The target was a bacterial protein with a pyrrolo-quinoline quinone repeat domain, possibly just one domain of the full protein.

Target sequence: MASTQMPWVAGDAVFVVDVSNRLMALGRNDGEVRWVAELPNAARWSGPVLAGNQVWVVSSAGLLVGVDARGGQISSKVDLDTDVFVTPVVAGGRMYILSDDADLIALN

The site was a set of strands and loops, where hydrophobic residues such as V89, Y96, L98 and L104 lay alongside charged R94 and D103.

The starting binder, 70 residues long: LLNNGPPETYKAEKGPPARIFVRMPRSDAEELARAMLNADGPYYDFDFEIVPDGDLVTLIIKLRKPPWFN

Backbone model:
């Protein structure tokens, strides 16, 4: 698997986004695929980050996608309308995304 | 996570270094700074300053490697 992002580890699963526009949940101890989510086609995905019951990734063109952590269903898509090259972060109950223009976008 | 209104954008003051100013409770500022330092981003060296601001703090996020780099 060729991934340009570092895996995010949360609970009993490891979440990985790969160059084929897939977000995968792997069992932490056994490496078995729990689910695969097919993401919209993009040049690059940043993430994942776990927030609530969802795994979040953001494309280089600013498409933010939330995926249910248990079942792998895409539950949210938000167009931030800006380029993004960093992993989203969570603090204080908010998600923060740094745009390529150095603006900080806060989502509740 | 997205049901609580529209996104809020904090525009950076241009640098070097570019700087972003956000008012928040101290514990949130410390949590955000830690989260940004642990995030795996290819472009950024982050530096942080926390300044008392009444009952809150101002978190100053300094971007030593701006996301524009061409």
């Amino acid at each position: 698997m060729a991934s340009t992002q570092m895996p995010w580890v949360a609970g009993d699963a490891v979440f990985v986004v790969d160059v084929s526009n897939r977000l995968m949940a792997l069992g932490r101890n056994d490496g078995e695929v729990r689910w695969v989510a097919e993401l919209p086609n993009a040049a690059r995905w940043s993430g994942p980050v776990l927030a609530g019951n969802q795994v979040w990734v953001v494309s280089s063109a600013g498409l933010l996608v939330g995926v249910d952590a248990r079942g792998g269903q895409i539950s949210s898509k938000v167009d931030l309308d800006t380029d993004v090259f960093v992993t989203p972060v969570v603090a204080g109950g908010r998600m923060y995304i740094l745009s390529d223009d150095a603006d900080l976008i806060a989502l509740n | 996570l997205l049901n609580n209104g529209p996104p809020e954008t904090y525009k950076a003051e241009k640098g070097p270094p570019a700087r972003i100013f956000v008012r928040m409770p101290r514990s949130d500022a410390e949590e955000l700074a830690r989260a940004m330092l642990n995030a795996d981003g290819p472009y950024y060296d982050f530096d942080f300053e926390i300044v008392p601001d009444g009952d809150l703090v101002t978190l100053i996020i300094k971007l030593r490697k701006p996301p524009w780099f061409n």

Its first strand paired with the backbone of target L104 and A106, its helix lay against target F85, V89 and A91, and its N-terminal loop reached target W56 and N108. All structures and binding effects described here were predicted by computer, and none was measured. Each mutant was compared with the parent, the best design up to that point, and every swap refers to the binder.

## Mutant 1

E8D, K11L, G41I and I61P were predicted to weaken binding greatly. In the parent, binder E8 and K11 formed salt bridges with target R94 and D103. The mutant could not be placed reliably on the target, so its contacts offered no explanation. Proline may have disrupted the strand at position 61, since it lacks a backbone NH.

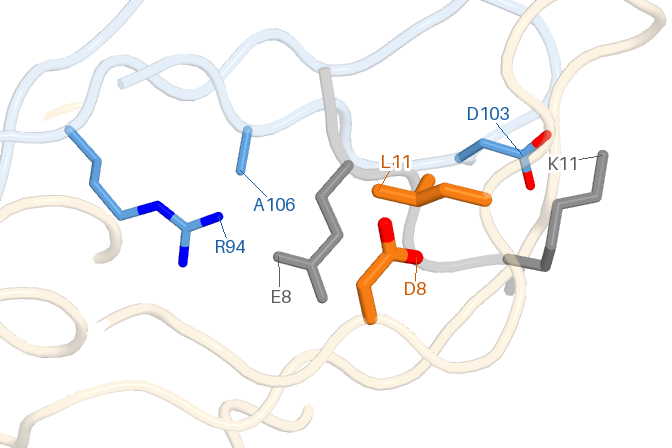
E8D and K11L overlaid on the parent's pose near target R94, D103 and A106, with old side chains gray, new ones orange and target residues blue. Throughout, dashed lines are the polar contacts of just the one model drawn; only those that persist from model to model count as bonds in the text.

## Mutant 2

With L1F, Y10Q, E31D and G41V, the modelled interface deteriorated sharply. Binder F1 traded target N108 for A51, and Q10 preserved the strand pairing. On the helix, the shorter D31 lost its hydrogen bond to the backbone of target G92 and only grazed A91. Binder E8 also lost its salt bridge.

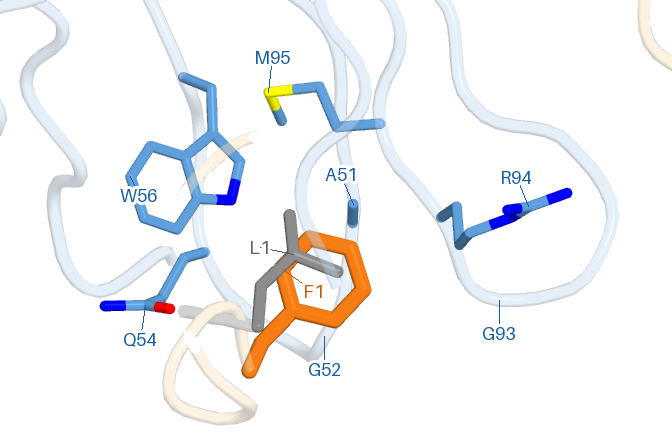
L1F beside target A51, W56 and M95.

## Mutant 3

L2F and A12P were predicted to strengthen binding, and this mutant became the parent. Binder L2 had only brushed target N108. F2 nestled among target A51, W56, V90, R94, M95 and L107 and formed a backbone hydrogen bond with N108. P12 still lay against target A102 but gave up a hydrogen bond to D103. Burying the large ring was the likelier source of the gain, although neither swap was tested alone.

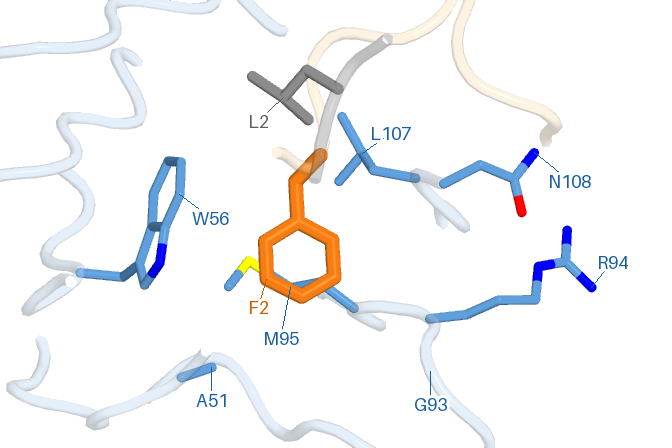
L2F among target W56, R94, M95, L107 and N108.

## Mutant 4

P7I, Y10L, D28Q and Y43R were predicted to be very harmful. Binder L10 kept the strand pairing but had no hydroxyl to bond with target R94, as Y10 did in this parent. R43 still touched target F85 and added a salt bridge with D100, which did not rescue the combination.

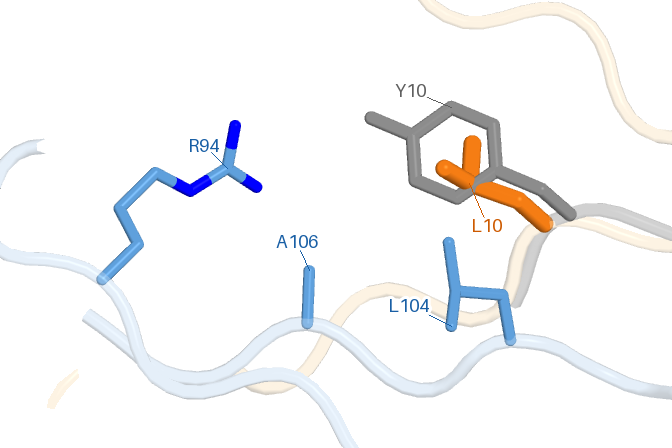
Y10L near target R94, L104 and A106.

## Mutant 5

The pair F2R and D28E was predicted to destabilize the complex. Binder R2 retained the backbone bond with target N108 but left the pocket around W56 and M95, plausibly because a charged side chain suited that greasy surface poorly. The new salt bridge from binder E28 to target R94 apparently could not compensate.

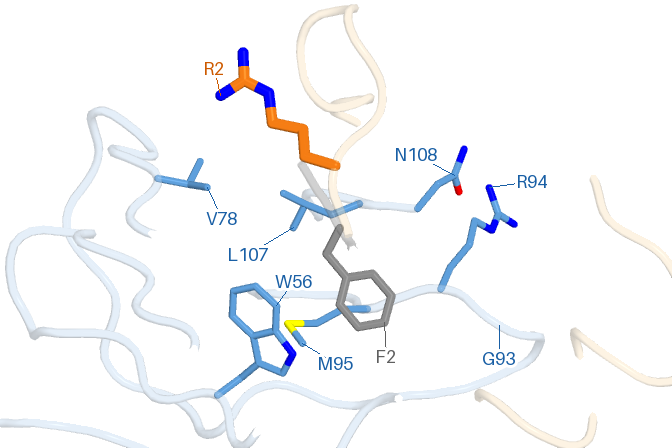
F2R near target W56, M95, L107 and N108.

## Mutant 6

The modelled interface deteriorated badly with E31D, Y43A, Y44P and L63A. Binder A43 no longer reached target F85, both P44 and A63 left target L98, and D31 again lost the bond to target G92. Trimming so many side chains probably left this hydrophobic patch poorly covered.

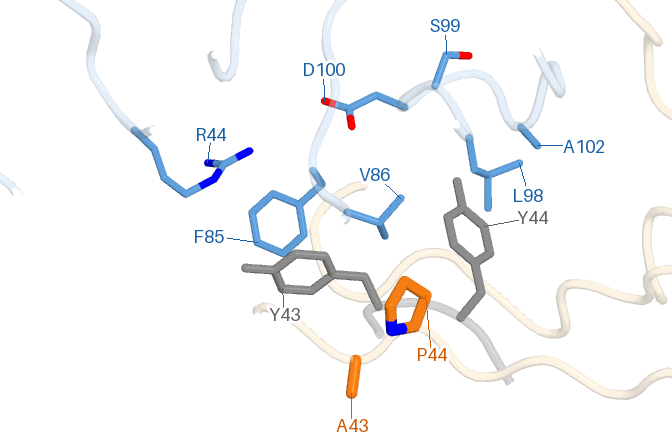
Y43A and Y44P near target F85, V86, L98 and D100.

## Mutant 7

Y10L and A35S were predicted to weaken binding substantially. Binder L10 touched target L104 but again lacked the hydrogen bond to R94. On the helix, S35 still met target V89, now offering a polar hydroxyl to a nonpolar neighbor. Either change could have been costly.

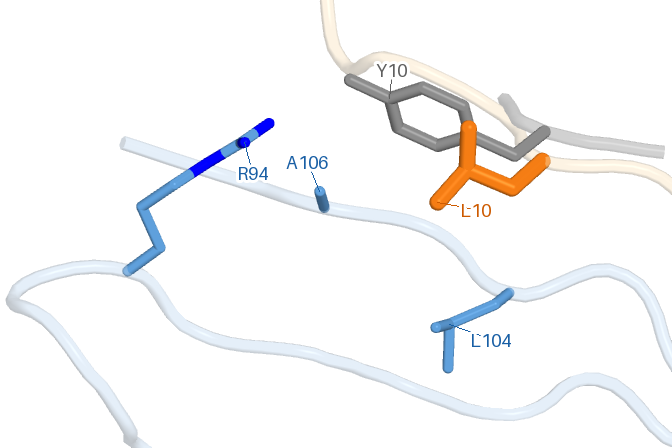
Y10L beside target R94, L104 and A106.

## Mutant 8

Together, N3G, N4P, E8Q and E31D were predicted to be harmful. The backbone bond with target N108 passed from binder position 4 to G3, and Q8 reduced the salt bridge with target R94 to a neutral hydrogen bond. Binder D31 drew back from target A91 and G92, while F2 lost touch with target V90 and R94.

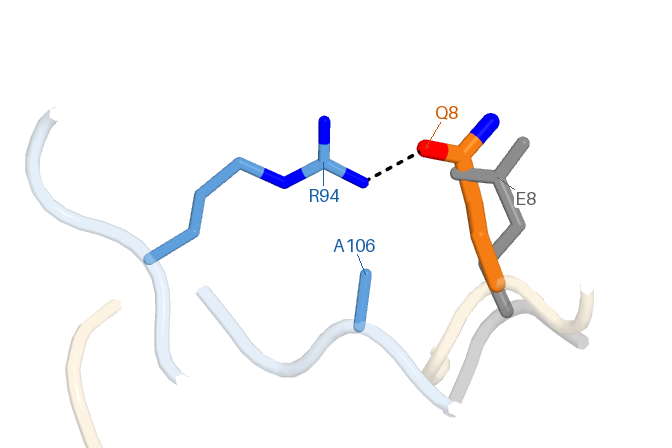
E8Q next to target R94 and A106.

## Mutant 9

F2P, E8G, P25S and D40Y were predicted to weaken binding. The binder shifted, P2 abandoned the pocket, and G8 kept only its backbone pairing. On the helix, however, Y40 reached target V86, T87, V89 and L98, where D40 had made no lasting contact. A losing combination could therefore have hidden a useful swap.

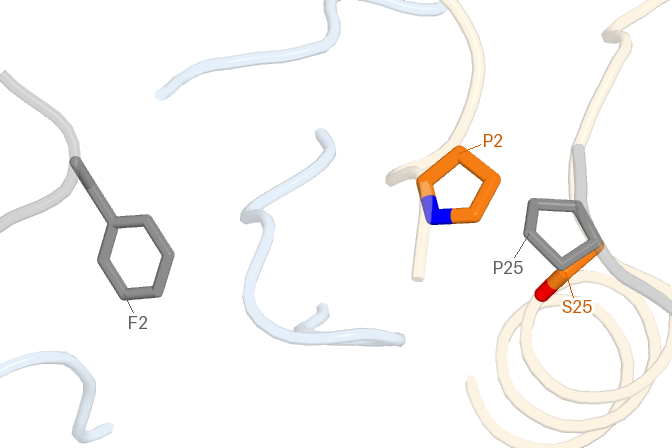
F2P and P25S, with the old binder overlaid on the new pose and no target residue near enough to draw.

## Mutant 10

The modelled interface improved with E8I, T9I, D40W and F46L, and all four swaps passed into the new parent. Binder W40 spread across target V86, V89, Y96, L98 and L104 and hydrogen-bonded to the backbone of T87. An indole suits such a site, being broad and hydrophobic with an NH to donate, so W40 probably drove the gain.

Binder I8 kept its strand pairing and I9 still touched target D103, while L46 withdrew from target L98. The lost salt bridge at position 8 was evidently dispensable in this setting.

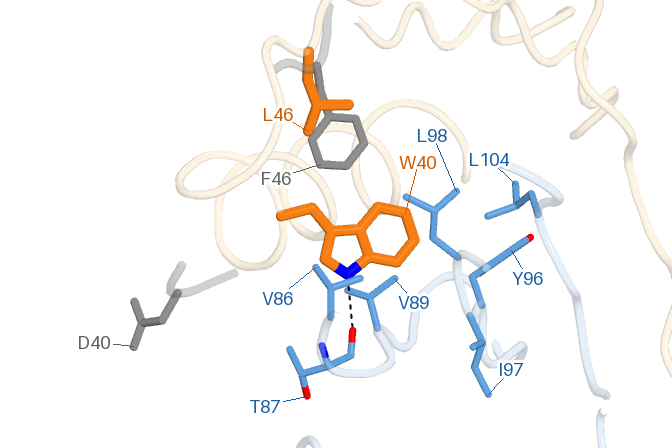
D40W and F46L near target V86, T87, V89, Y96 and L98, with the old binder overlaid on the new pose.

## Mutant 11

F2L, P12A, A39G and W40Y were predicted to destabilize the complex. Binder L2 kept target W56 but lost most of the pocket. Y40 held the bond to target T87 yet fell short of Y96 and L104. Binder A12 recovered its bond to target D103, but that seemingly mattered less than shrinking the two large side chains.

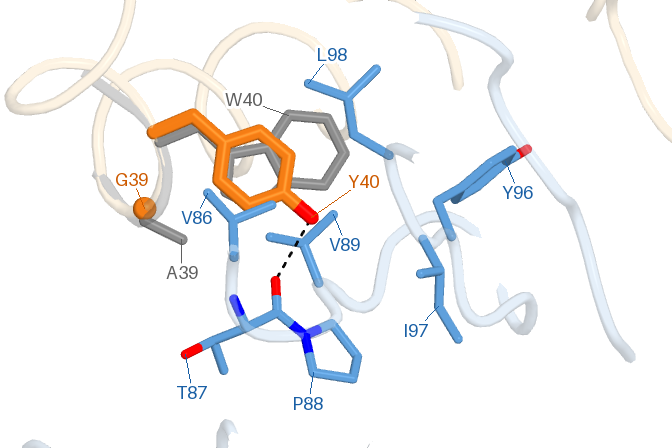
W40Y and A39G near target V86, T87, V89 and L98.

## Mutant 12

A large loss of binding was predicted for L1Y, Y10S, V22Y and Y44P. Binder S10 retained only the backbone pairing, without the tyrosine's hold on target R94 and L104, and P44 left target L98. Binder Y22 reached target Y96 while W40 lost it, which hinted at competition for that surface.

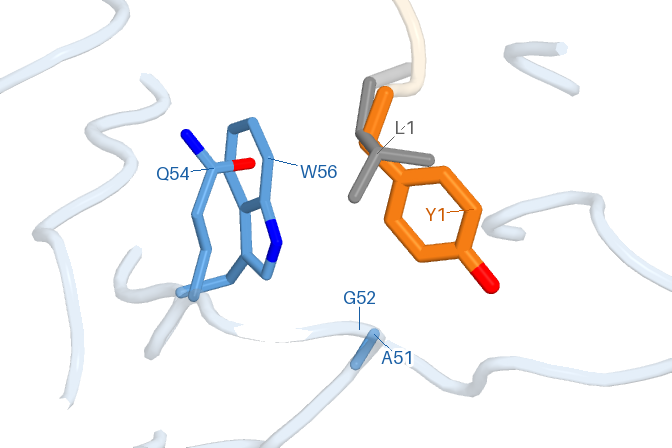
L1Y beside target A51, G52 and W56.

## Mutant 13

N4G, E31D, L32Y and W40F were predicted to be strongly harmful. Binder F40, smaller and with no side-chain donor, kept only target V89 and lost the bond to T87. Binder G4 and D31 lost steady contact, whereas Y32 touched target A91 and Y96 as leucine had. Every mutant carrying E31D fared worse, though always with other swaps present.

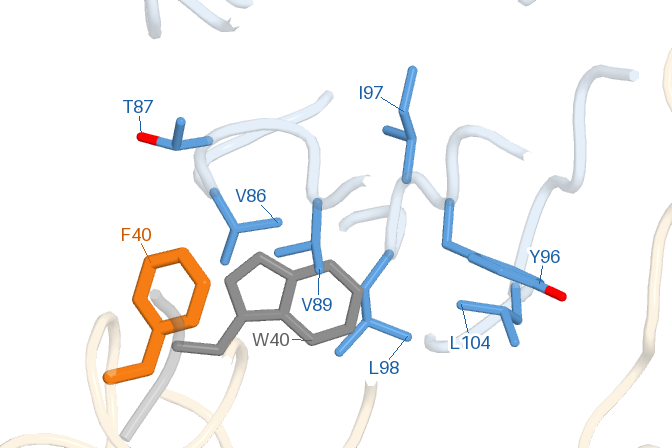
W40F near target T87, V89, Y96 and L98.

## Mutant 14

P7L, I9P, Y43V and I61Y made the modelled interface deteriorate markedly. Binder L7 left target L107, and P9 moved from target D103 toward V78, L80 and L107. Binder F2 lost target W56, M95 and L107. Proline probably distorted the pairing strand, and new bonding from binder Y61 to target A102 did not offset the losses.

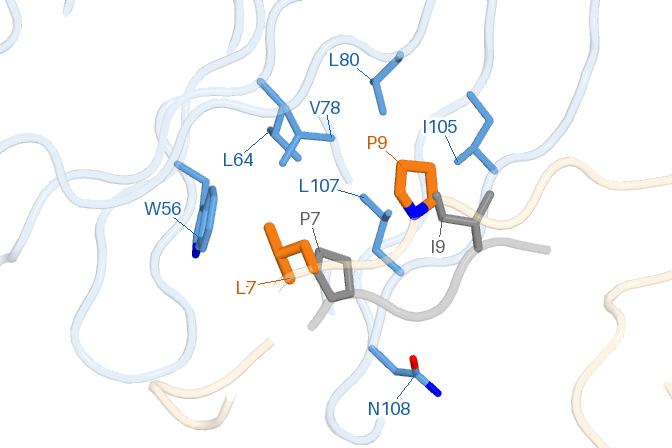
P7L and I9P near target V78, L80 and L107, with the old binder overlaid on the new pose.

## Mutant 15

P7E, D28H, W40D and F69V were predicted to destabilize the complex severely. Binder D40 only skimmed the surface that tryptophan had covered, and V69 lost target F85. Binder E7 formed a salt bridge with target R94 and paired with A106, the role once played by position 8, suggesting that the strand had slipped.

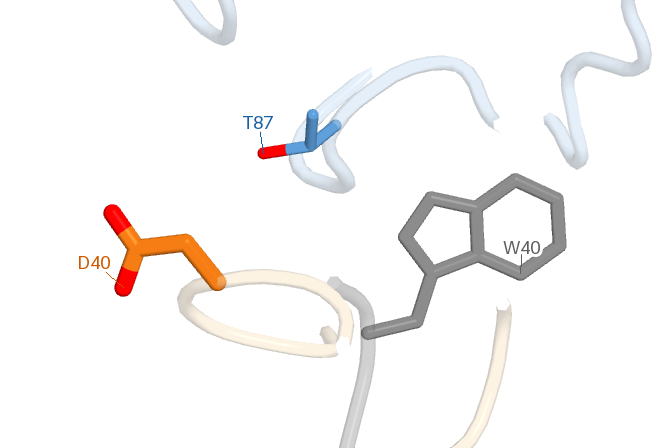
W40D near target T87, with the old binder overlaid on the new pose.

## Mutant 16

Predicted binding weakened greatly with Y10E, P12Y, Y43M and F69W. The strand changed register: backbone pairing with target A106 moved from binder position 8 to 10, and pairing with L104 from 10 to 12. Binder M43 lost target F85 and V86, and W69 moved toward target D100. A salt bridge from binder E10 to target R94 once more accompanied a poorer design.

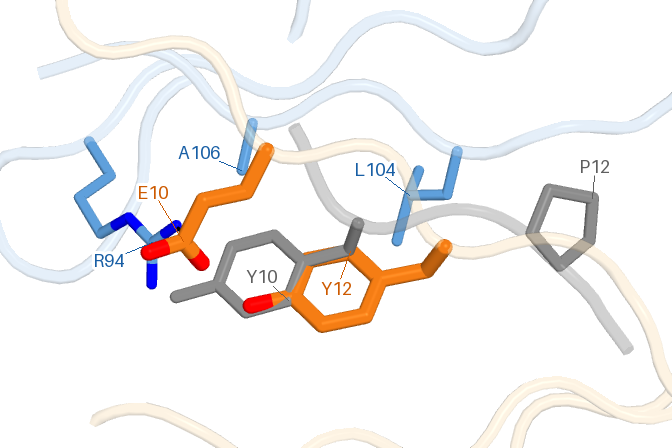
Y10E and P12Y near target R94, L104 and A106, with the old binder overlaid on the new pose.

## Mutant 17

N3G, A39G, G41S and L56N were predicted to be harmless but no help, so the parent stayed. These binder positions had made little or no contact. G3 gained a backbone bond with target N108, while binder W40 lost target Y96.

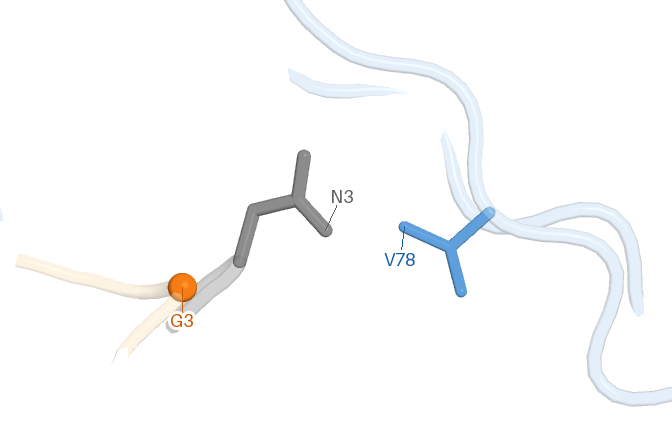
N3G near target V78.

## What the predictions favored

The best design overall was mutant 10, which carried L2F, E8I, T9I, A12P, D40W and F46L and was predicted to bind more strongly than the start, with a confidently modelled interface.

Final sequence: LFNNGPPIIYKPEKGPPARIFVRMPRSDAEELARAMLNAWGPYYDLDFEIVPDGDLVTLIIKLRKPPWFN

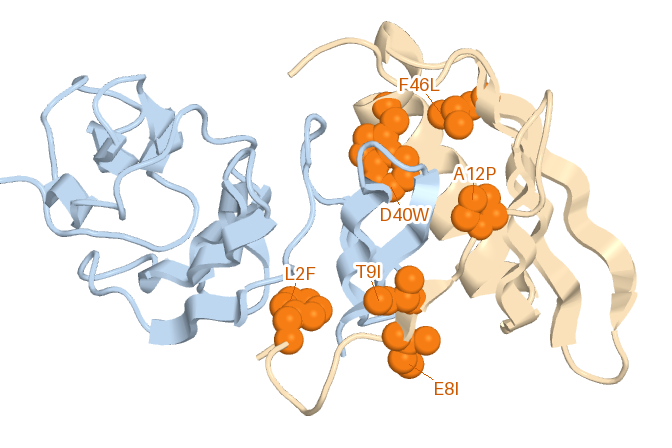
The final complex, with the target pale blue, the binder pale orange and side chains that differ from the start as orange spheres.

The predictions favored two aromatic anchors on the binder: phenylalanine at position 2, in the pocket of target W56, M95 and L107, and tryptophan at 40, covering target V86, V89, Y96 and L98 while bonding to T87. They also favored a strand paired with target A106 and L104 through positions 8 and 10, with tyrosine at 10 reaching R94. Binder E31 was best left long enough to reach target G92, and Y43, Y44 and L63 bulky enough to cover target F85 and L98.

Because swaps always came in groups, these preferences remained inferences. The predictions argued against shrinking or charging the anchors, putting proline into strands, and trading hydrophobic packing for new salt bridges.